Substitutions in a minibinder against nuclear transport factor 2

The target was nuclear transport factor 2 from a ray-finned fish: MAEKPIWEQIGSGFVQHYYHQFDTDRVKLADLYTDASCLTWEGEGFQGKNAIMTKLNSLPFQTIQHSITAQDHHPTPDNCVMSMVMGQLKADQDQVMGFQQVFLLKNLDNKWVCTNDMFRLALHNFGA

The starting design was a helical minibinder of 84 residues: NPPMPENPKELLDQLAERLGGDPEKTAAARKLIMYVFGLTDEELEAGDSSNLSEQDRETLRKMHVVMQEDPDYLVRLYRKFIGQ

Modelled complex:
């Protein structure tokens, strides 16, 4: 019986958990990053768990909900998983806005963590 | 209703008026518009319509519609996700 490739299972599981955690208790995202992790957020770079979490916790919305439109997952030659997400988000009572995000996932101590993260709003699709 | 802007500078001018000339809100809106269109201050102020792609023109139309419904939306978008 055919099942989804393991990298698709790992990536989709991580992505589901990531946005659930982001939307419900953003502080706990710290467990998904390491001191070696990098985030680029709308072109601005943040290096290491502490800087990443400072940025994410400083975002000034009260509520947010992410919705995934599409996701793709690839194995890498060095046993990581590369995940690309396209979706929509709603912050507070504002209009829905599209976004895209890329994660590089690495297994460290039997836990999948994000070592690279790139986020952008889909700014050319207002009202998406 | 103001006419459809022909370039990002006209969009900004219309938005600044809708924002009551508030300098902090206008500065945020300016930064978002520059960011969306990939413009320097000089390119924005030049107000050149002749080099806009069809995608740029469509983005202008969408932003014009959004700001008619909620003039502060572009300011909030910048502040929530881009400006820090």
């Amino acid at each position: 019986m055919a099942e989804k490739p393991i990298w698709e299972q790992i990536g989709s599981g991580f992505v589901q958990h990531y946005y659930h955690q982001f939307d419900t208790d953003r502080v706990k995202l710290a467990d998904l990053y390491t001191d070696a992790s990098c985030l680029t957020w709308e072109g601005e770079g943040f290096q290491g768990k502490n800087a990443i979490m400072t940025k994410l916790n400083s975002l000034p919305f009260q509520t947010i909900q992410h919705s995934i439109t599409a996701q793709d997952h690839h194995p890498t030659p060095d046993n990581c998983v590369m995940s690309m997400v396209m979706g929509q988000l709603k912050a507070d009572q504002d209009q829905v806005m599209g976004f895209q995000q890329v994660f590089l996932l690495k297994n460290l101590d039997n836990k999948w963590v994000c070592t690279n993260d790139m986020f952008r709003l889909a700014l050319h699709n207002f009202g998406a | 209703n103001p006419p459809m802007p022909e370039n990002p500078k006209e969009l900004l001018d219309q938005l600044a008026e809708r924002l009551g000339g508030d300098p902090e809100k206008t500065a945020a809106a300016r930064k978002l518009i520059m960011y969306v269109f990939g413009l320097t201050d000089e390119e924005l102020e030049a107000g050149d319509s002749s080099n806009l792609s069809e995608q740029d023109r469509e983005t202008l139309r969408k932003m014009h519609v959004v700001m008619q419904e909620d003039p502060d939306y572009l300011v909030r978008l910048y502040r929530k996700f881009i400006g820090q």

The site combined a largely hydrophobic strand surface on the target, including W41, I64, L89, A91, M97 and L121, with loops carrying acidic E42, D92 and D94 and the stretch from L123 to G127. The binder faced it with helices 2, 4 and 5.

Every structure and outcome here was computed, not measured. Each round made substitutions in the template, meaning the best design so far.

Round 1. When V36T in helix 2 and L77F in helix 5 were introduced together, predicted binding declined sharply. V36 had touched target L123, and L77 had rested against target M97, L121 and F126. The variant could not be placed reliably. Added polarity at 36 or bulk at 77 could have been responsible, and the starting design remained the template.

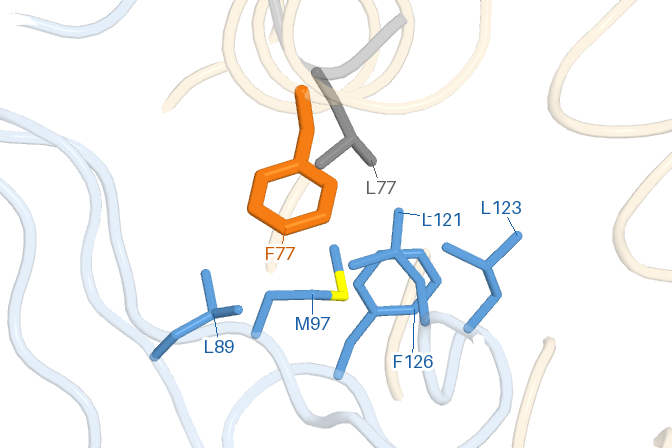
L77F near target M97, L121 and F126, with the old side chain gray, the new one orange and target residues blue. Dashes in these pictures mark polar contacts in a single prediction; only those that persist from model to model count as bonds in the text.

Round 2. The modelled interaction between the target and the Y35K variant benefited. Tyrosine had hydrogen-bonded to target E42 and R120. Lysine kept a bond to the E42 backbone and contact with target L123, and added a salt bridge to E42. That charge pairing apparently outweighed having the positive R120 nearby. Y35K entered the template.

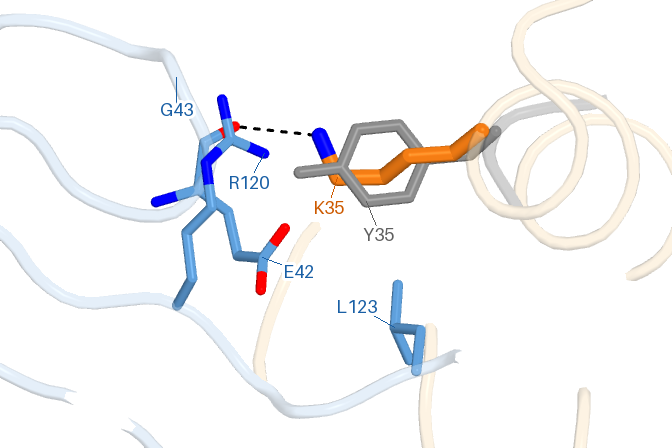
Y35K with target E42, R120 and L123.

Round 3. My read of the prediction for Y73F, in helix 5, was a probable gain in affinity. Phenylalanine kept tyrosine's contacts with target D94, Q95 and F126 and also reached M97. The hydroxyl had made no hydrogen bond to the target, so removing it may have let the ring settle against the greasy methionine. Y73F was carried forward.

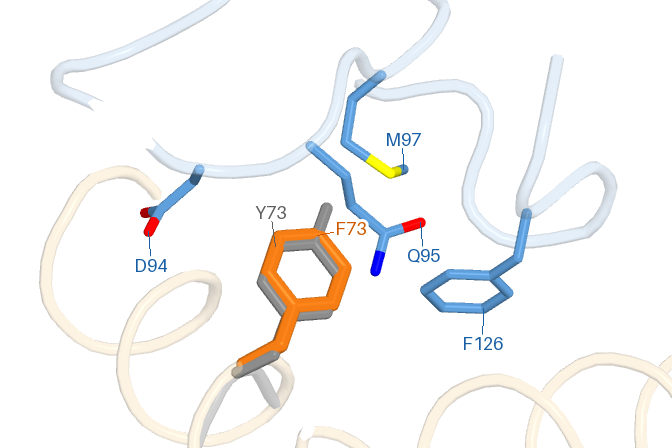
Y73F with target D94, Q95, M97 and F126.

Round 4. The computed outcome of F73K was a large loss of binding, and it was discarded. No dependable complex emerged. Although target D94 offered a nearby negative charge, a flexible, charged lysine was presumably a poor replacement for a ring lying against target M97 and F126.

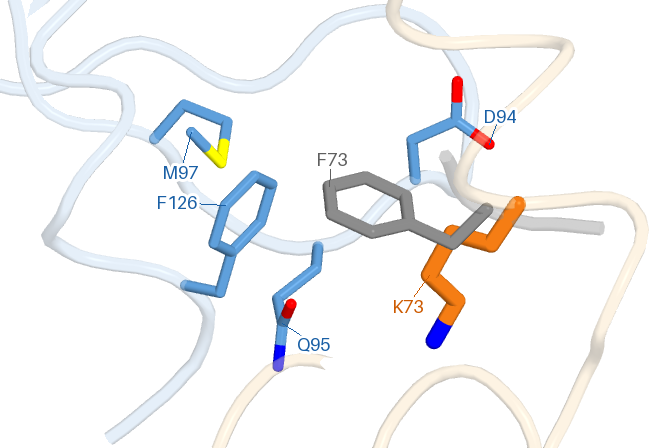
F73K with target D94, Q95, M97 and F126.

Round 5. The predicted affinity conferred by V66R, in helix 4, about equalled that of the template. Valine had touched only target F126. Arginine kept that contact and added hydrogen bonds to target Q95 and the V96 backbone. Exposed hydrogen bonds compete with water, which may explain why they brought no clear gain. The template kept valine.

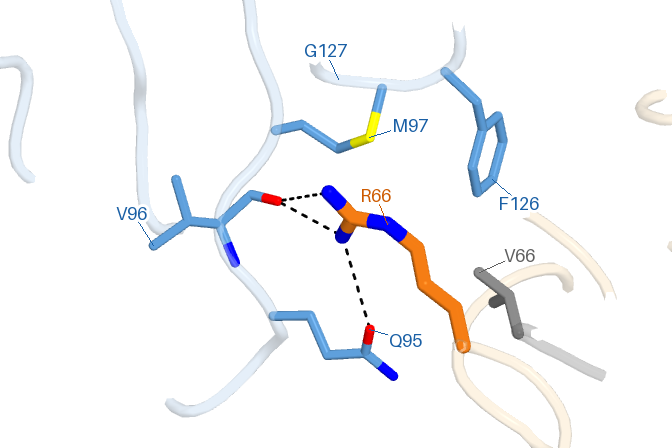
V66R with target Q95, V96 and F126.

Round 6. When L77F was introduced alone, modelled binding fell steeply, so leucine stayed. The ring retained target M97, L121 and F126 and reached L123, but binder L32 lost target L123 and binder I82 lost target E42. I inferred that the extra bulk disturbed the surrounding fit, which could also account for round 1.

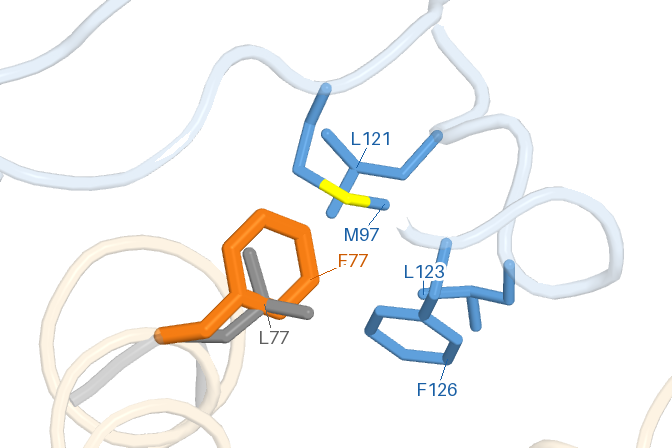
L77F with target M97, L121, L123 and F126.

Round 7. The predicted interaction between the target and the V36W variant suffered, and it was set aside. Tryptophan hydrogen-bonded to the backbone of target L123 and reached F126, while the backbone bond from position 36 to target H124 disappeared. Binder L32 and K35 both lost L123, suggesting that the large ring crowded out its helix 2 neighbours.

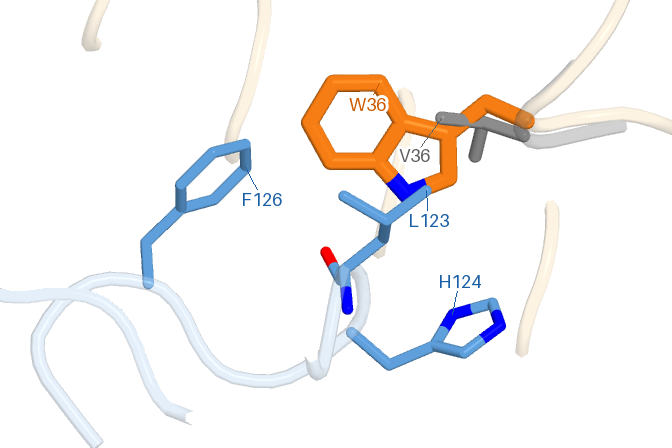
V36W with target L123, H124 and F126.

Round 8. I read the prediction for V36I as probably no real difference. Isoleucine also reached target F126 and gave up the bond to H124, but left binder L32 and K35 against target L123. A modest aliphatic enlargement seemed to fit where tryptophan had not. Valine was retained.

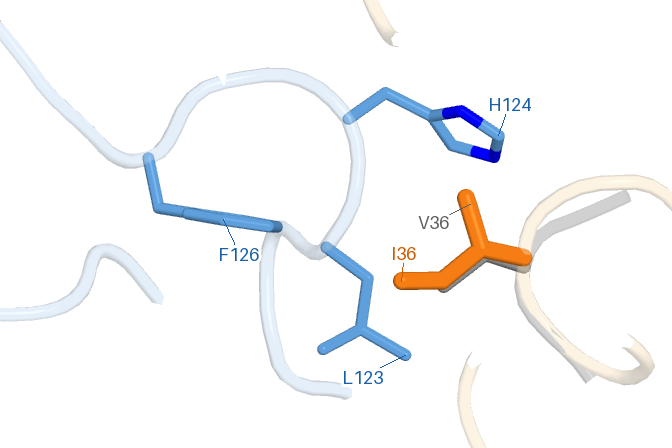
V36I with target L123, H124 and F126.

Round 9. The predicted outcome of L77R was a severe loss of binding. The model found no trustworthy arrangement of the chains. Arginine would have put a charge among target M97, L121 and F126, none of which could neutralize it, and the template kept leucine.

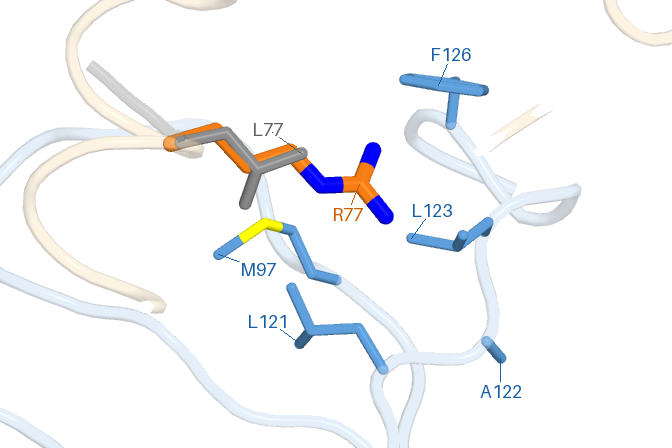
L77R with target M97, L121 and F126.

Round 10. The computed affinity conferred by V66Y with L77Y trailed far behind the template's, and neither was kept. Y66 added contact with target Q95 and a bond to the G127 backbone. Y77 left target L121 and F126 for L89, A91 and D94, bonding to the A91 and Q95 backbones. Abandoning leucine's hydrophobic seat may have been costly, though the pairing prevented assigning blame.

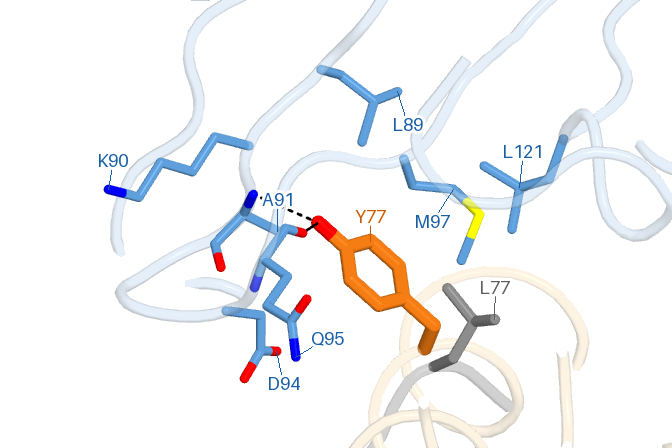
L77Y with target L89, A91, D94, M97 and L121.

Round 11. When K35Q was introduced, predicted binding declined. Glutamine still hydrogen-bonded to target E42 and removed the like-charge encounter with R120, but lost the salt bridge and the packing against E42 and L123. Lysine had now outperformed two neutral residues, pointing to the value of its charge, and it stayed.

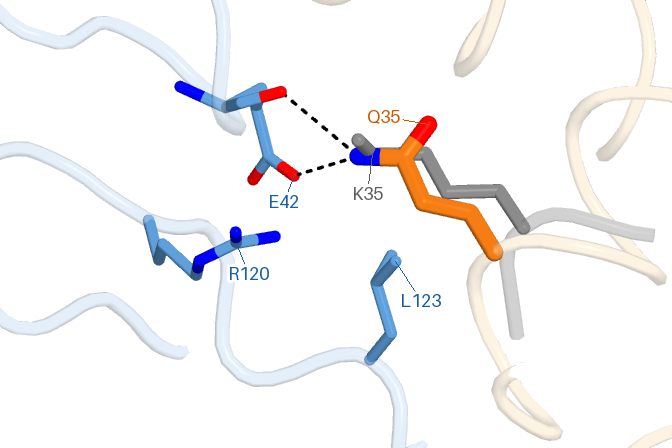
K35Q with target E42, R120 and L123.

Round 12. The modelled interaction between the target and the variant combining K62Q and V66R, both in helix 4, benefited. Lysine had hydrogen-bonded to target N125; glutamine instead lay against F126 and G127 and bonded to their backbones. R66 bonded to target Q95 and the V96 and F126 backbones. Binder F81 gained target F119, while binder F73 lost target M97 and F126. Since V66R alone had changed little, the gain plausibly came from glutamine or from the pair holding this loop together. Both joined the template.

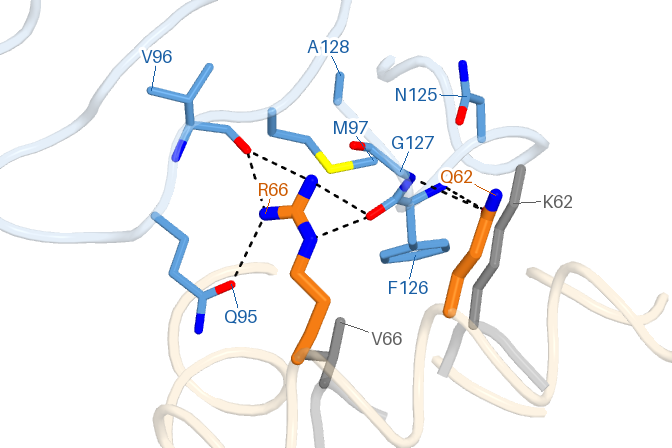
K62Q and V66R with target Q95, V96, N125, F126 and G127.

Round 13. My reading of the Q62R prediction was a probable loss in affinity. Arginine bonded to the target's N125 backbone and touched A128, giving up glutamine's hold on F126 and G127. Like lysine before it, the longer, charged side chain went to N125, so the shorter amide seemed better matched to this loop. Q62 remained.

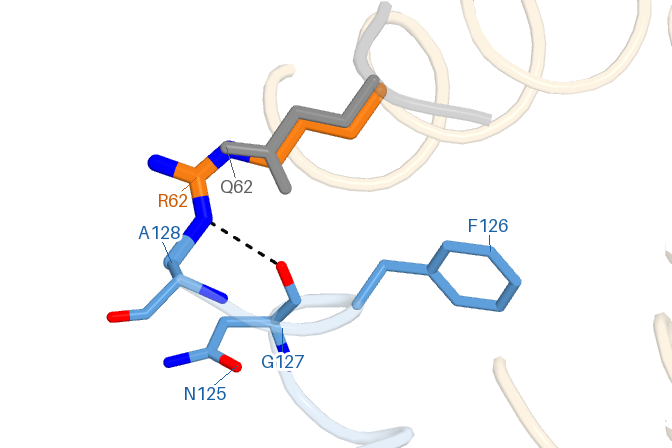
Q62R with target N125, F126, G127 and A128.

Round 14. The computed outcome of H64F, in helix 4 of the binder, was no real change in binding. Neither side chain touched the target consistently, which probably explained the indifference, even though binder T59 picked up a bond to the target's H124 backbone. Histidine stayed.

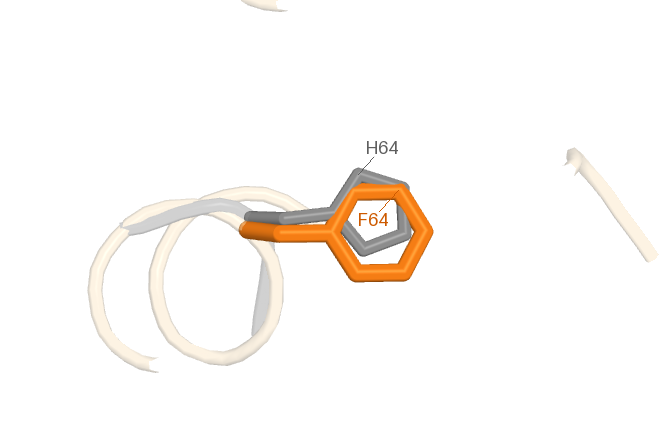
H64F, with no target residue close enough to be drawn.

Round 15. The predicted affinity conferred by R76L with L77W fell far short of the template's, and both were dropped. No credible binding geometry was found. Leucine at 76 could not keep arginine's salt bridge to target D94, and tryptophan at 77 was larger still than the unfavorable phenylalanine. Either could have contributed.

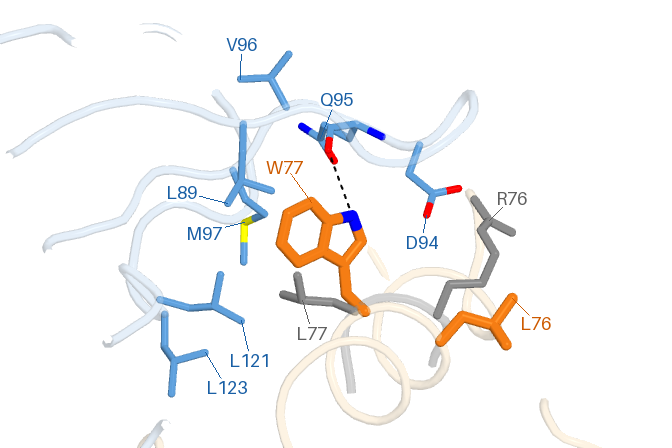
R76L and L77W with target D94, M97 and L121.

Round 16. When V36K was introduced, modelled binding dropped heavily, and valine stayed. Lysine left valine's partners, target L123 and F126, for a salt bridge with E42. The binder shifted, and its K35 lost its own bridge to E42. The new charge seemed merely to replace an existing pairing while sacrificing hydrophobic contact.

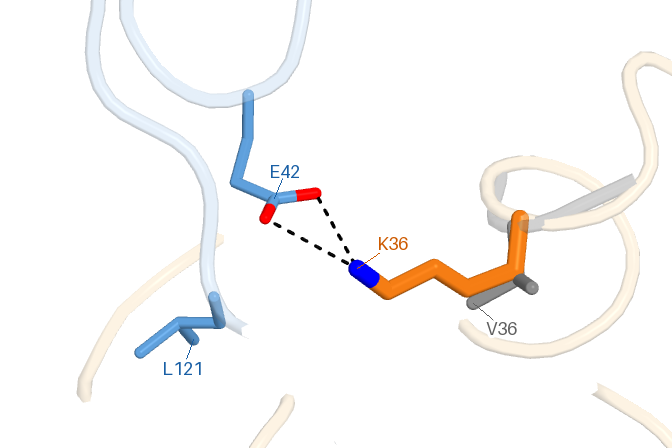
V36K near target E42 and L121, with the old binder laid onto the new pose.

Round 17. The predicted interaction between the target and the R66Y variant suffered badly. Tyrosine bonded to target Q95 and G127 but lost arginine's bonds to the V96 and F126 backbones. Binder Q62 also lost its packing against target G127, and binder F81 lost target F119. Because valine had been tolerated here earlier, I suspected the rigid ring was itself disruptive. R66 was kept.

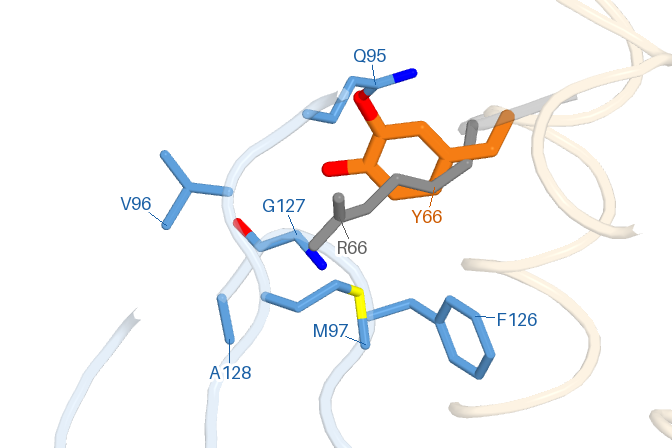
R66Y with target Q95, V96, F126 and G127.

Round 18. I took the prediction for E69D with F81K as a probable large loss in affinity, and neither went forward. The binder's position became uncertain. E69, in helix 4, had only grazed target Q95, whereas F81, in helix 5, had nestled among target W41, F61, I64, L89, A91, F119 and L121. Putting a charge in that pocket was the likelier cause, though it was not tested alone.

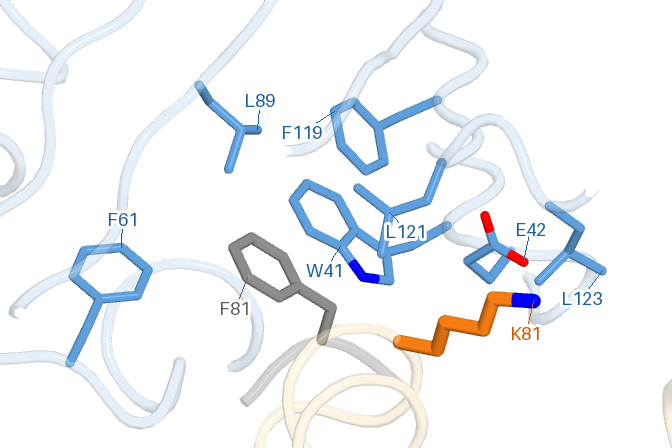
F81K with target W41, F61, L89, F119 and L121.

Round 19. The computed outcome of L32P with L74Y was a major loss of binding, leaving the template unchanged. L32 had touched target L123 and L74 had touched target F126, but the variant gave no convincing complex. Proline may have distorted helix 2, or tyrosine may have crowded helix 5; their effects could not be separated.

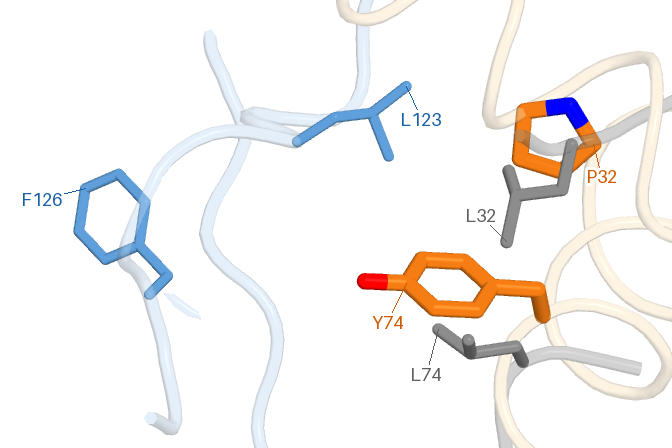
L32P and L74Y with target L123 and F126.

The best design came from round 12 and carried Y35K, K62Q, V66R and Y73F. It had a confidently modelled interface and was predicted to bind far better than the start: NPPMPENPKELLDQLAERLGGDPEKTAAARKLIMKVFGLTDEELEAGDSSNLSEQDRETLRQMHVRMQEDPDFLVRLYRKFIGQ

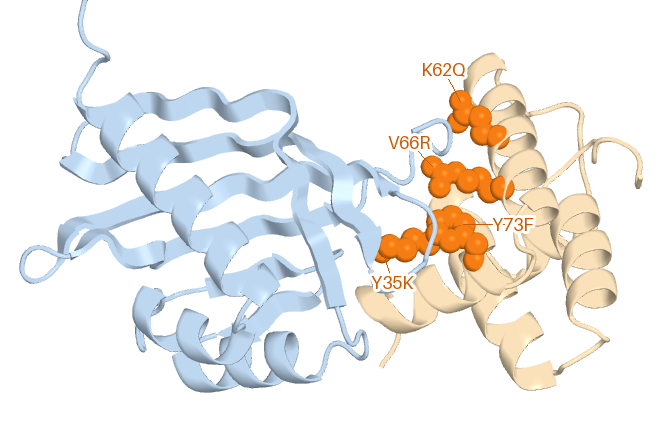
The final complex, with the target pale blue, the binder pale orange and side chains that differ from the start as orange spheres.

For this target, the predictions favored a hydrophobic centre on binder helix 5: phenylalanine at 81 in the pocket beside target W41, and leucine at 77 against target M97, L121 and F126. At 73 they preferred phenylalanine to tyrosine or lysine. Position 36 suited valine or isoleucine, covering target L123 and F126 together with binder L32, M63 and L74.

Around that centre, they favored lysine at 35 facing target E42, and glutamine at 62 with arginine at 66 bonding to the target's loop backbones. Binder R76 and K80 paired with the acidic loop around target D94, although neither was tested alone.

The predictions argued against large rings at 36, 66 and 77, positive charges at the hydrophobic positions 36, 73 and 77 and probably 81, and arginine at 62. New contacts often accompanied weaker predicted binding when they came at the expense of existing ones.